A binder for this site on MmcQ, a protein from Oscillospiraceae, had to cover exposed hydrophobic side chains while accommodating the charges beside them. The target's helices placed leucines and an isoleucine among acidic residues, and its neighbouring loops and strands mixed aromatic rings with polar groups.

Target sequence: MTVKEQLFAYAADTYGVEPDYPFSTAPTYAVLRHLSNRKWFALVMDVPRVRLGLDGDSRVDILNIKCDPILSGSLRMEKGYFPAYHMNHEGWLTILLDGTVPVEDIIPLLDMSYELTLKMPKKRRKPKEDSGV

Starting minibinder, 93 residues: SRRKRRRIRFIRRFTLSRLRRTLRSGVSGAEALAAIRYYGLLFYNAAAAVLAEPDDEDEDEDEEEFLAYYDKNGKYRSIPLSDDEKINAALAQ

A model of the two together, with the target as the first chain:
Amino acid sequence: MTVKEQLFAYAADTYGVEPDYPFSTAPTYAVLRHLSNRKWFALVMDVPRVRLGLDGDSRVDILNIKCDPILSGSLRMEKGYFPAYHMNHEGWLTILLDGTVPVEDIIPLLDMSYELTLKMPKKRRKPKEDSGV
Amino acid sequence: SRRKRRRIRFIRRFTLSRLRRTLRSGVSGAEALAAIRYYGLLFYNAAAAVLAEPDDEDEDEDEEEFLAYYDKNGKYRSIPLSDDEKINAALAQ
């Protein structure tokens, strides 16, 4: 089984979700989303290696997940982790799915992304200034 | 807060899993000490930074997330992750 297939099996077993393929022009791009609030917690793409600064021009699977920004900043210094590919939000991290990163390291990060996107409060204005002297 | 403690718990679990795997791989004593120092500092620094954050700050950024790519004609496409109708419209192409 590929790393991608292992992660999809984990998501089906653990979260009860299966991949969704919403892009007609990129039919291999897969989304994992919460059933309850429809938010994405994972995006799987196949991209040319050169787009990640890697040697060769073959395609490679990658995973985008929501990640704690502090942890993301440290992980991007390690092999197999990249700044978020095709995301305009700095709270996401890209993980190479070619075996460079062991599945046992990816699973806790996928769990974190699931949790970060599940319990997000609705946008509410709290009293903005507690500097009420 | 309970959310901050949950984030710290996730970070601790991740860093310990990485450290245990590194130590099981048969590294030298010097490599083991380096791994302990590295993952200990990673956890400590991440946990400290989480505790220093305001409790609700990160929630507002998630609603501005986009999928952004170049289509096969080279045209830039940007689809908000929260916009189900634009996502469904992209499927119709």

All structures here were computed, and every statement about binding rests on a prediction rather than a measurement. Each trial made one or more replacements in the reference, the best design up to that point.

## Trial 1: S17H + A68Y

With S17H + A68Y, predicted affinity increased over the start. On binder helix 1, serine had only grazed target E104 and D105, whereas histidine packed against both and hydrogen-bonded to D105 and the E104 backbone. On strand 1, tyrosine kept alanine's backbone hydrogen bond to target H86 and added packing against target M87 and N88. Either larger side chain could have supplied the gain, and both were carried forward.

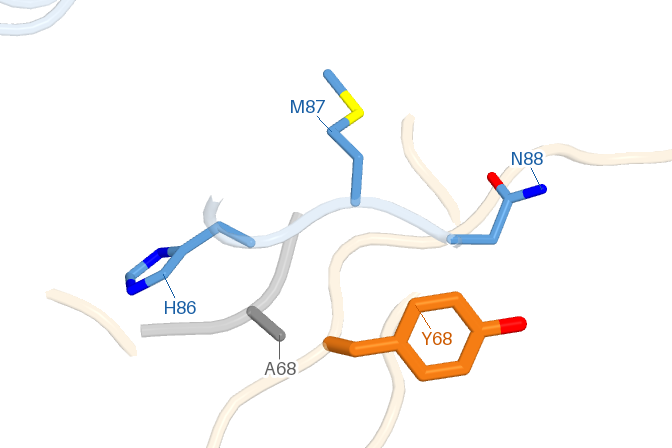
A68Y beside target H86, M87 and N88, with the old side chain gray, the new one orange and target residues blue. The close-ups each come from a single predicted structure, whose polar contacts are dashed; the discussion ignores those that don't recur across predictions.

## Trial 2: H17R + N88L

H17R + N88L weakened the modelled interaction. In the reference, binder H17 engaged target E104 and D105, while binder N88, on helix 3, lay against target F23 and hydrogen-bonded with S24 and T25. Neither new side chain could be placed reliably. Leucine lacks asparagine's hydrogen-bonding amide, a plausible cost, but its effect could not be separated from the arginine's.

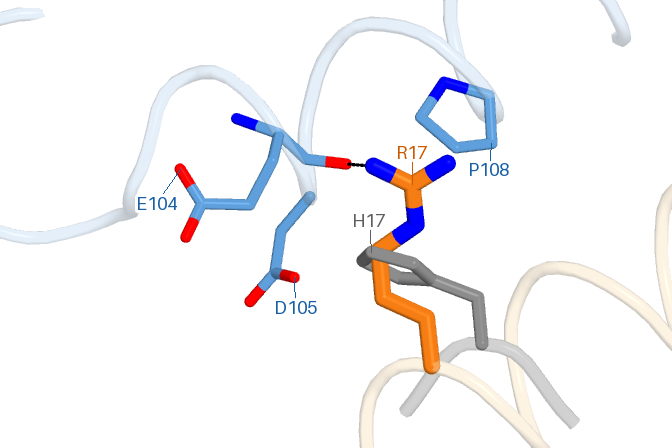
H17R with target E104, D105 and P108.

## Trial 3: H17K

H17K left predicted affinity about the same. Lysine kept the hydrogen bond to the target E104 backbone but gave up histidine's packing and its bond to target D105. Elsewhere, binder R18 gained a hydrogen bond to target Y81 and binder N45 met target I70, which may have compensated. The reference kept histidine.

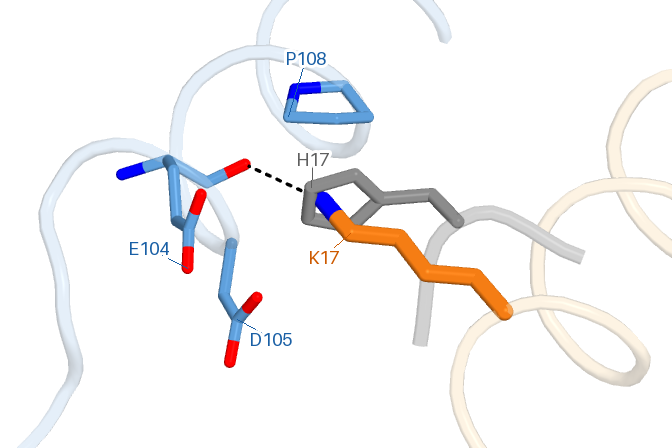
H17K beside target E104, D105 and P108.

## Trial 4: I11Y + Y38F

After I11Y + Y38F, predicted affinity decreased. Binder I11, on helix 1, had rested against target D68, and binder Y38, on helix 2, had hydrogen-bonded to target S74. The positions of both new rings were uncertain. Extra bulk at 11 or the missing hydroxyl at 38 could have been responsible.

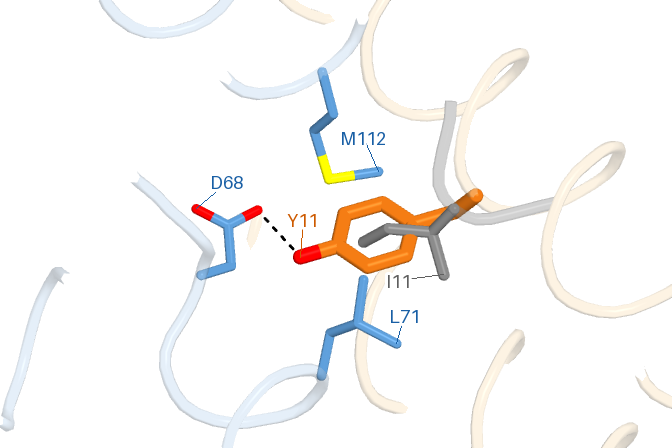
I11Y among target D68, L71 and M112.

## Trial 5: L67W

L67W made the modelled interaction much stronger. Leucine on binder strand 1 had reached only target H86, while tryptophan also covered target L43 and M45. The broad indole probably filled a hydrophobic patch that leucine was too small to span. New contacts appeared farther away as well, including a salt bridge from binder R13 to target E115. This design became the reference.

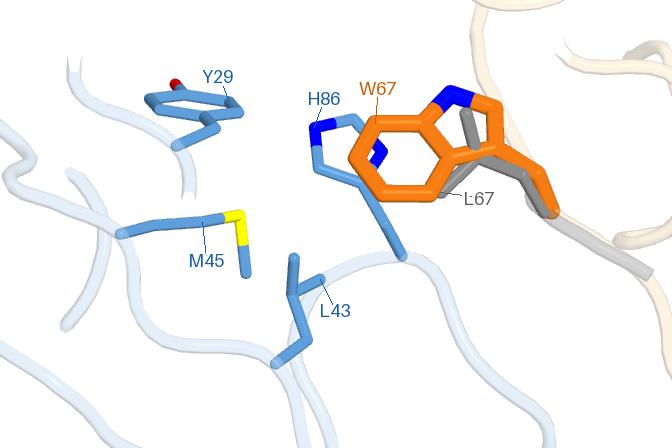
L67W with target Y29, L43, M45 and H86.

## Trial 6: I11R + E61W

The pair I11R + E61W decreased predicted affinity sharply. Binder I11 had lightly touched target D68 and L71, and arginine found no lasting partner. In a binder loop, E61 had formed a salt bridge with target K123, whereas tryptophan lay against target P121. The binder also adopted a different pose, so the loss could not be traced to one local contact.

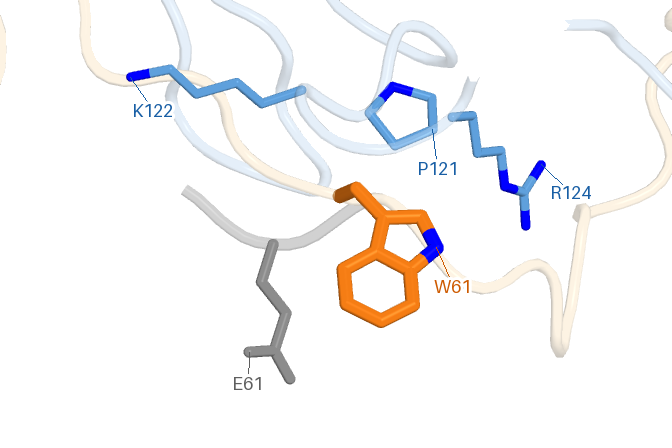
E61W near target P121, K122 and R124, with the old binder laid onto the new pose.

## Trial 7: L81D

With L81D, the modelled interaction became much weaker. This binder loop leucine had packed against target W40 and M87, and aspartate retained only W40. Placing a short, charged side chain against a nonpolar surface probably cost both hydrophobic contact and the carboxylate's hydration, with no salt bridge in return.

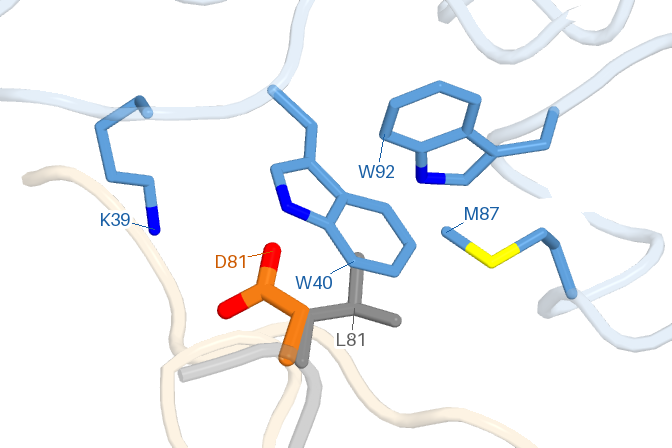
L81D beside target K39, W40, M87 and W92.

## Trial 8: Y38W

Y38W produced no clear change in predicted affinity and was not kept. In the current reference, binder Y38 only brushed target E78, and tryptophan made similarly faint contact with target S74. A larger ring apparently had little to cover at this edge of the interface.

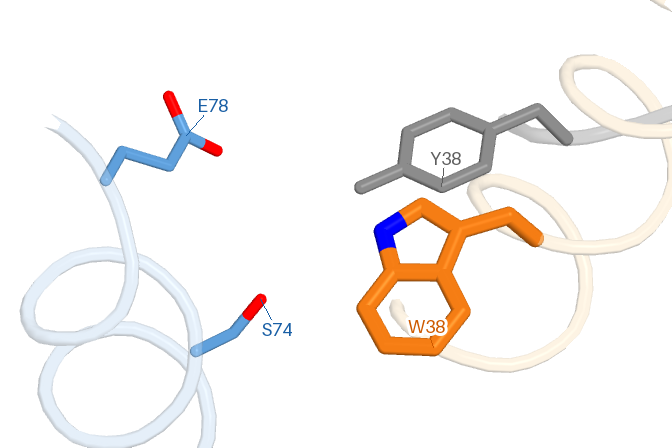
Y38W near target S74 and E78.

## Trial 9: R21K

R21K decreased predicted affinity. On binder helix 1, lysine preserved the salt bridges to target E104 and D105 but lost arginine's packing against them. This suggested that the flat guanidinium group contributed shape as well as charge, although contacts also shifted elsewhere along the helix.

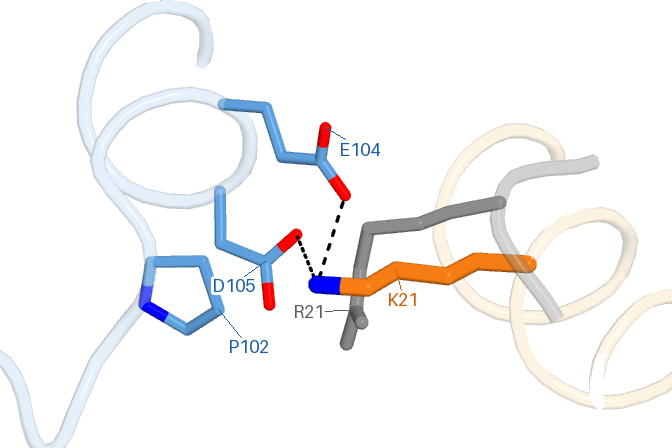
R21K with target P102, E104 and D105.

## Trial 10: R6K + E61A

Under R6K + E61A, the modelled interaction held about steady, and the reference stayed. Neither arginine nor lysine at position 6 of binder helix 1 had a consistent target partner. Alanine at binder 61 gave up the salt bridge to target K123 and merely skimmed K122. That bridge therefore seemed dispensable, as exposed ion pairs often are.

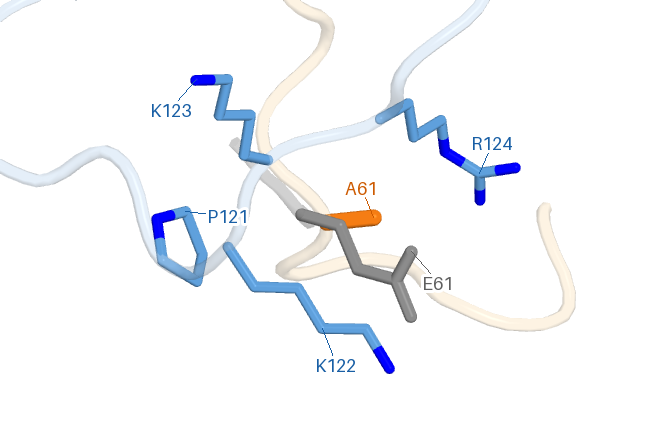
E61A alongside target P121, K122, K123 and R124.

## Trial 11: R18N + E53I

R18N + E53I brought a large decrease in predicted affinity. Binder R18, on helix 1, had bridged target E78 and D105, while the shorter, neutral asparagine only packed against D105. Binder H17 also lost its hydrogen bond to D105, and binder R21 and R24 their salt bridges to target E104. Binder loop position 53 scarcely reached target I70 in either form. Disruption of the charged network was the likelier cause, though R18N was never tested alone.

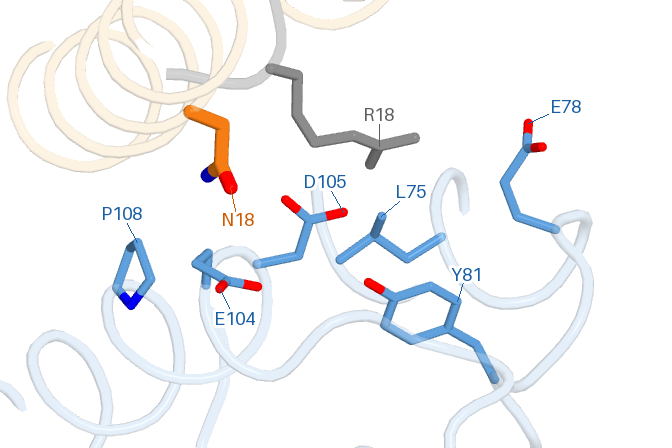
R18N among target L75, E78, Y81, E104, D105 and P108.

## Trial 12: R24L

Following R24L, predicted affinity was essentially unchanged. The arginine, farther along binder helix 1, had formed a salt bridge with target E104, and leucine made no persistent contact. This bridge may have added little because binder R21 already paired with the same glutamate. The reference retained R24.

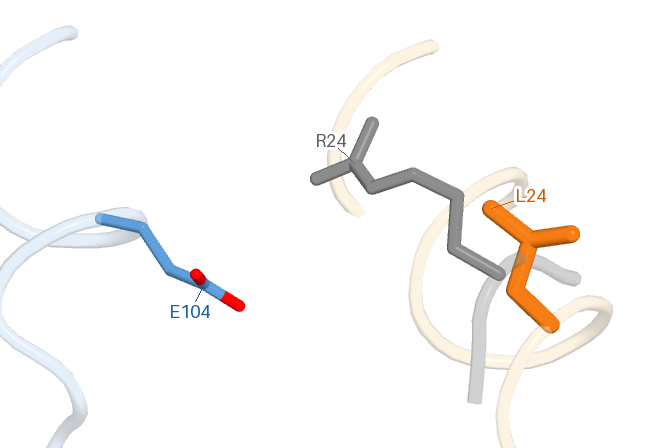
R24L near target E104.

## Trial 13: F14I

F14I left the modelled interaction about as strong as before and was not adopted. Phenylalanine on binder helix 1 had covered target L71, L75 and L109; isoleucine kept L71 and L109 and exchanged L75 for P108. The patch appeared to accept a branched hydrophobic side chain as readily as a ring.

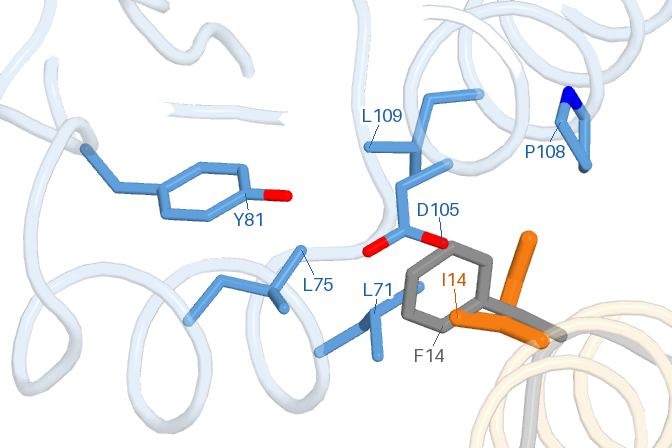
F14I with target L71, L75, P108 and L109.

## Trial 14: Y69L

Y69L made the modelled interaction weaker. Both residues, on binder strand 1, had only marginal contact with target H86, so the local contacts did not explain the result. More distant ones disappeared, including binder V50 against target I70 and binder F10 against target L116. Tyrosine may have helped position other parts of the binder.

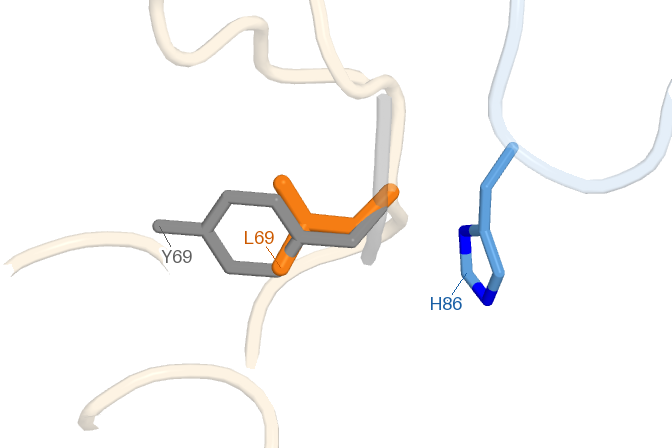
Y69L beside target H86.

## Trial 15: F66R + I87L

For F66R + I87L, predicted affinity decreased. Position 66 of binder strand 1 stayed at the fringe of target H86 and M87, and leucine on helix 3 met target F23 and W40 as isoleucine had. However, binder D84 lost its contacts with target P22 and R33, and binder N88 its packing on target T25. Helix 3 may have been seated less well, through either replacement.

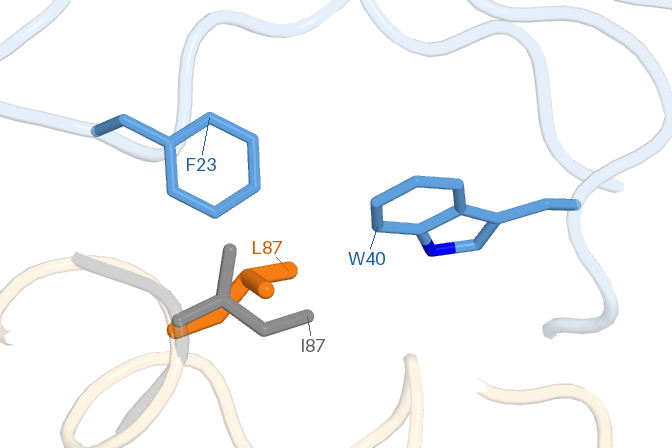
I87L with target F23 and W40.

## Trial 16: D84E + N88Q

D84E + N88Q had little effect on predicted affinity, and neither was kept. Both lengthened a side chain on binder helix 3 while preserving its functional group. Glutamate retained the salt bridge to target R33 and added contact with W40, as binder I87 lost its own. Glutamine still hydrogen-bonded with target S24 and T25, though it engaged T25 less. Polar character seemed more important here than exact length.

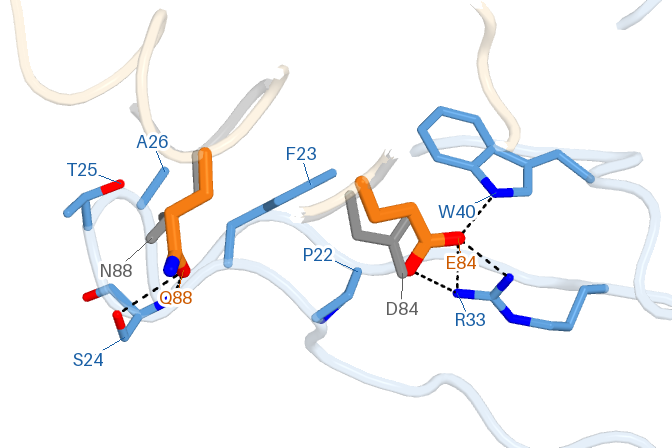
N88Q and D84E among target P22, F23, S24, T25, R33 and W40.

## Trial 17: W67T + D84W

W67T + D84W greatly weakened the modelled interaction. Threonine at binder 67 lost the packing against target L43, M45 and H86 and only grazed M87. Tryptophan at binder 84 still met target P22 but could not replace the salt bridge to R33, and the pose shifted. The result fitted the value of W67 seen in trial 5, although position 84 may have contributed too.

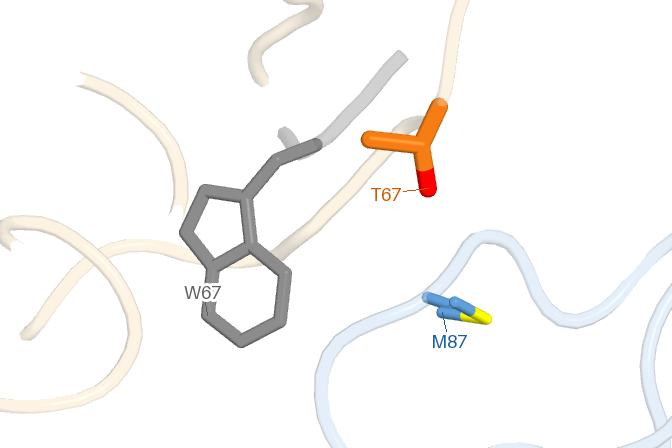
W67T near target M87, with the old binder laid onto the new pose.

## Trial 18: F14Y + A46L

With F14Y + A46L, the modelled interaction got stronger, and both entered the reference. Tyrosine at binder 14 covered the same target leucines as phenylalanine: L71, L75 and L109. On binder helix 2, A46 had hardly reached target I70, whereas leucine packed against I70 and S74. That added coverage was the more apparent explanation, but no variant isolated it.

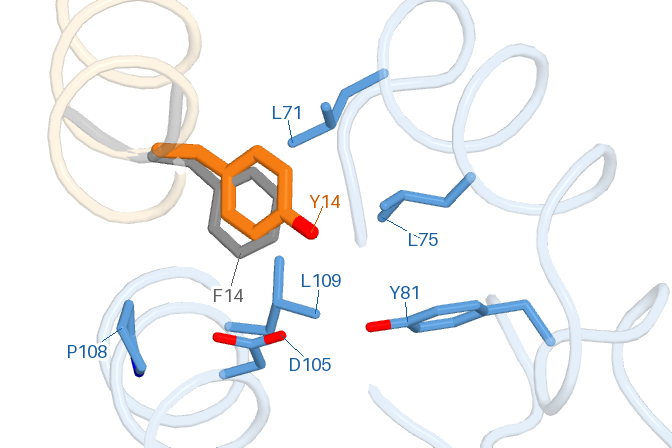
F14Y among target L71, L75, Y81, D105 and L109.

## Trial 19: F10Q + L81M

F10Q + L81M kept predicted affinity roughly level, so the reference stood. Glutamine on binder helix 1 preserved phenylalanine's packing against target M112 and L116 and exchanged packing on E115 for a hydrogen bond. Methionine at binder 81 held target W40 and M87 and also reached W92. Both seemed compatible with their surroundings, although opposing effects could have cancelled.

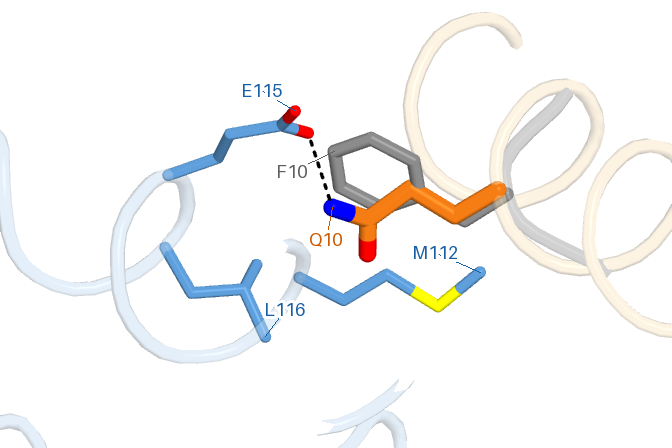
F10Q beside target M112, E115 and L116.

## The best design and what the predictions favored

The best design came from trial 18. It carried F14Y + S17H + A46L + L67W + A68Y, and its predicted affinity was far higher than that of the start.

Final sequence: SRRKRRRIRFIRRYTLHRLRRTLRSGVSGAEALAAIRYYGLLFYNLAAAVLAEPDDEDEDEDEEEFWYYYDKNGKYRSIPLSDDEKINAALAQ

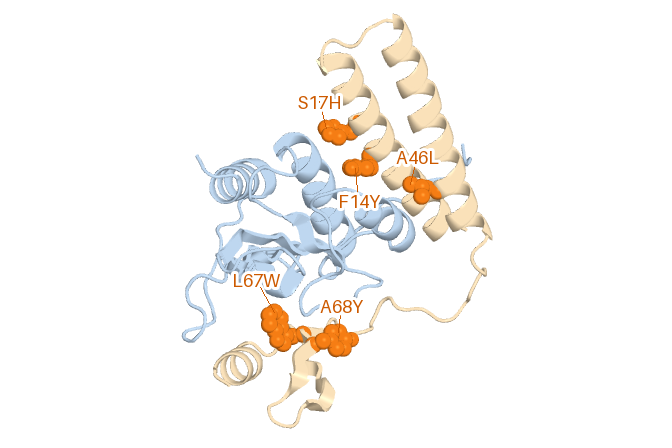
The final complex, with the target pale blue, the binder pale orange and side chains that differ from the start as orange spheres.

The predictions most clearly favored a large aromatic residue at binder 67, where tryptophan spanned target L43, M45 and H86, and a hydrophobic one at binder 81, leucine or perhaps methionine, against target W40 and M87. Binder 14 accepted phenylalanine, isoleucine or tyrosine over the target's helical leucines. Binder L46 and Y68 extended the packing, though each was supported only as part of a pair.

Facing target E78, E104 and D105, the models favored arginine at binder 21 and probably 18, with histidine or lysine at 17. On binder helix 3, they were consistent with an acid at 84 for target R33 and an amide at 88 for target S24 and T25. Binder 6, 24, 38 and 61 each tolerated at least one replacement.

The predictions argued against aspartate at binder 81, lysine at 21 and leucine at 69. Paired replacements also cautioned against shrinking binder W67, removing the charge of R18, or putting tyrosine or arginine at 11. Overall, they favored a binder that covered the target's nonpolar patches and met its acidic cluster with well-packed, positively charged side chains.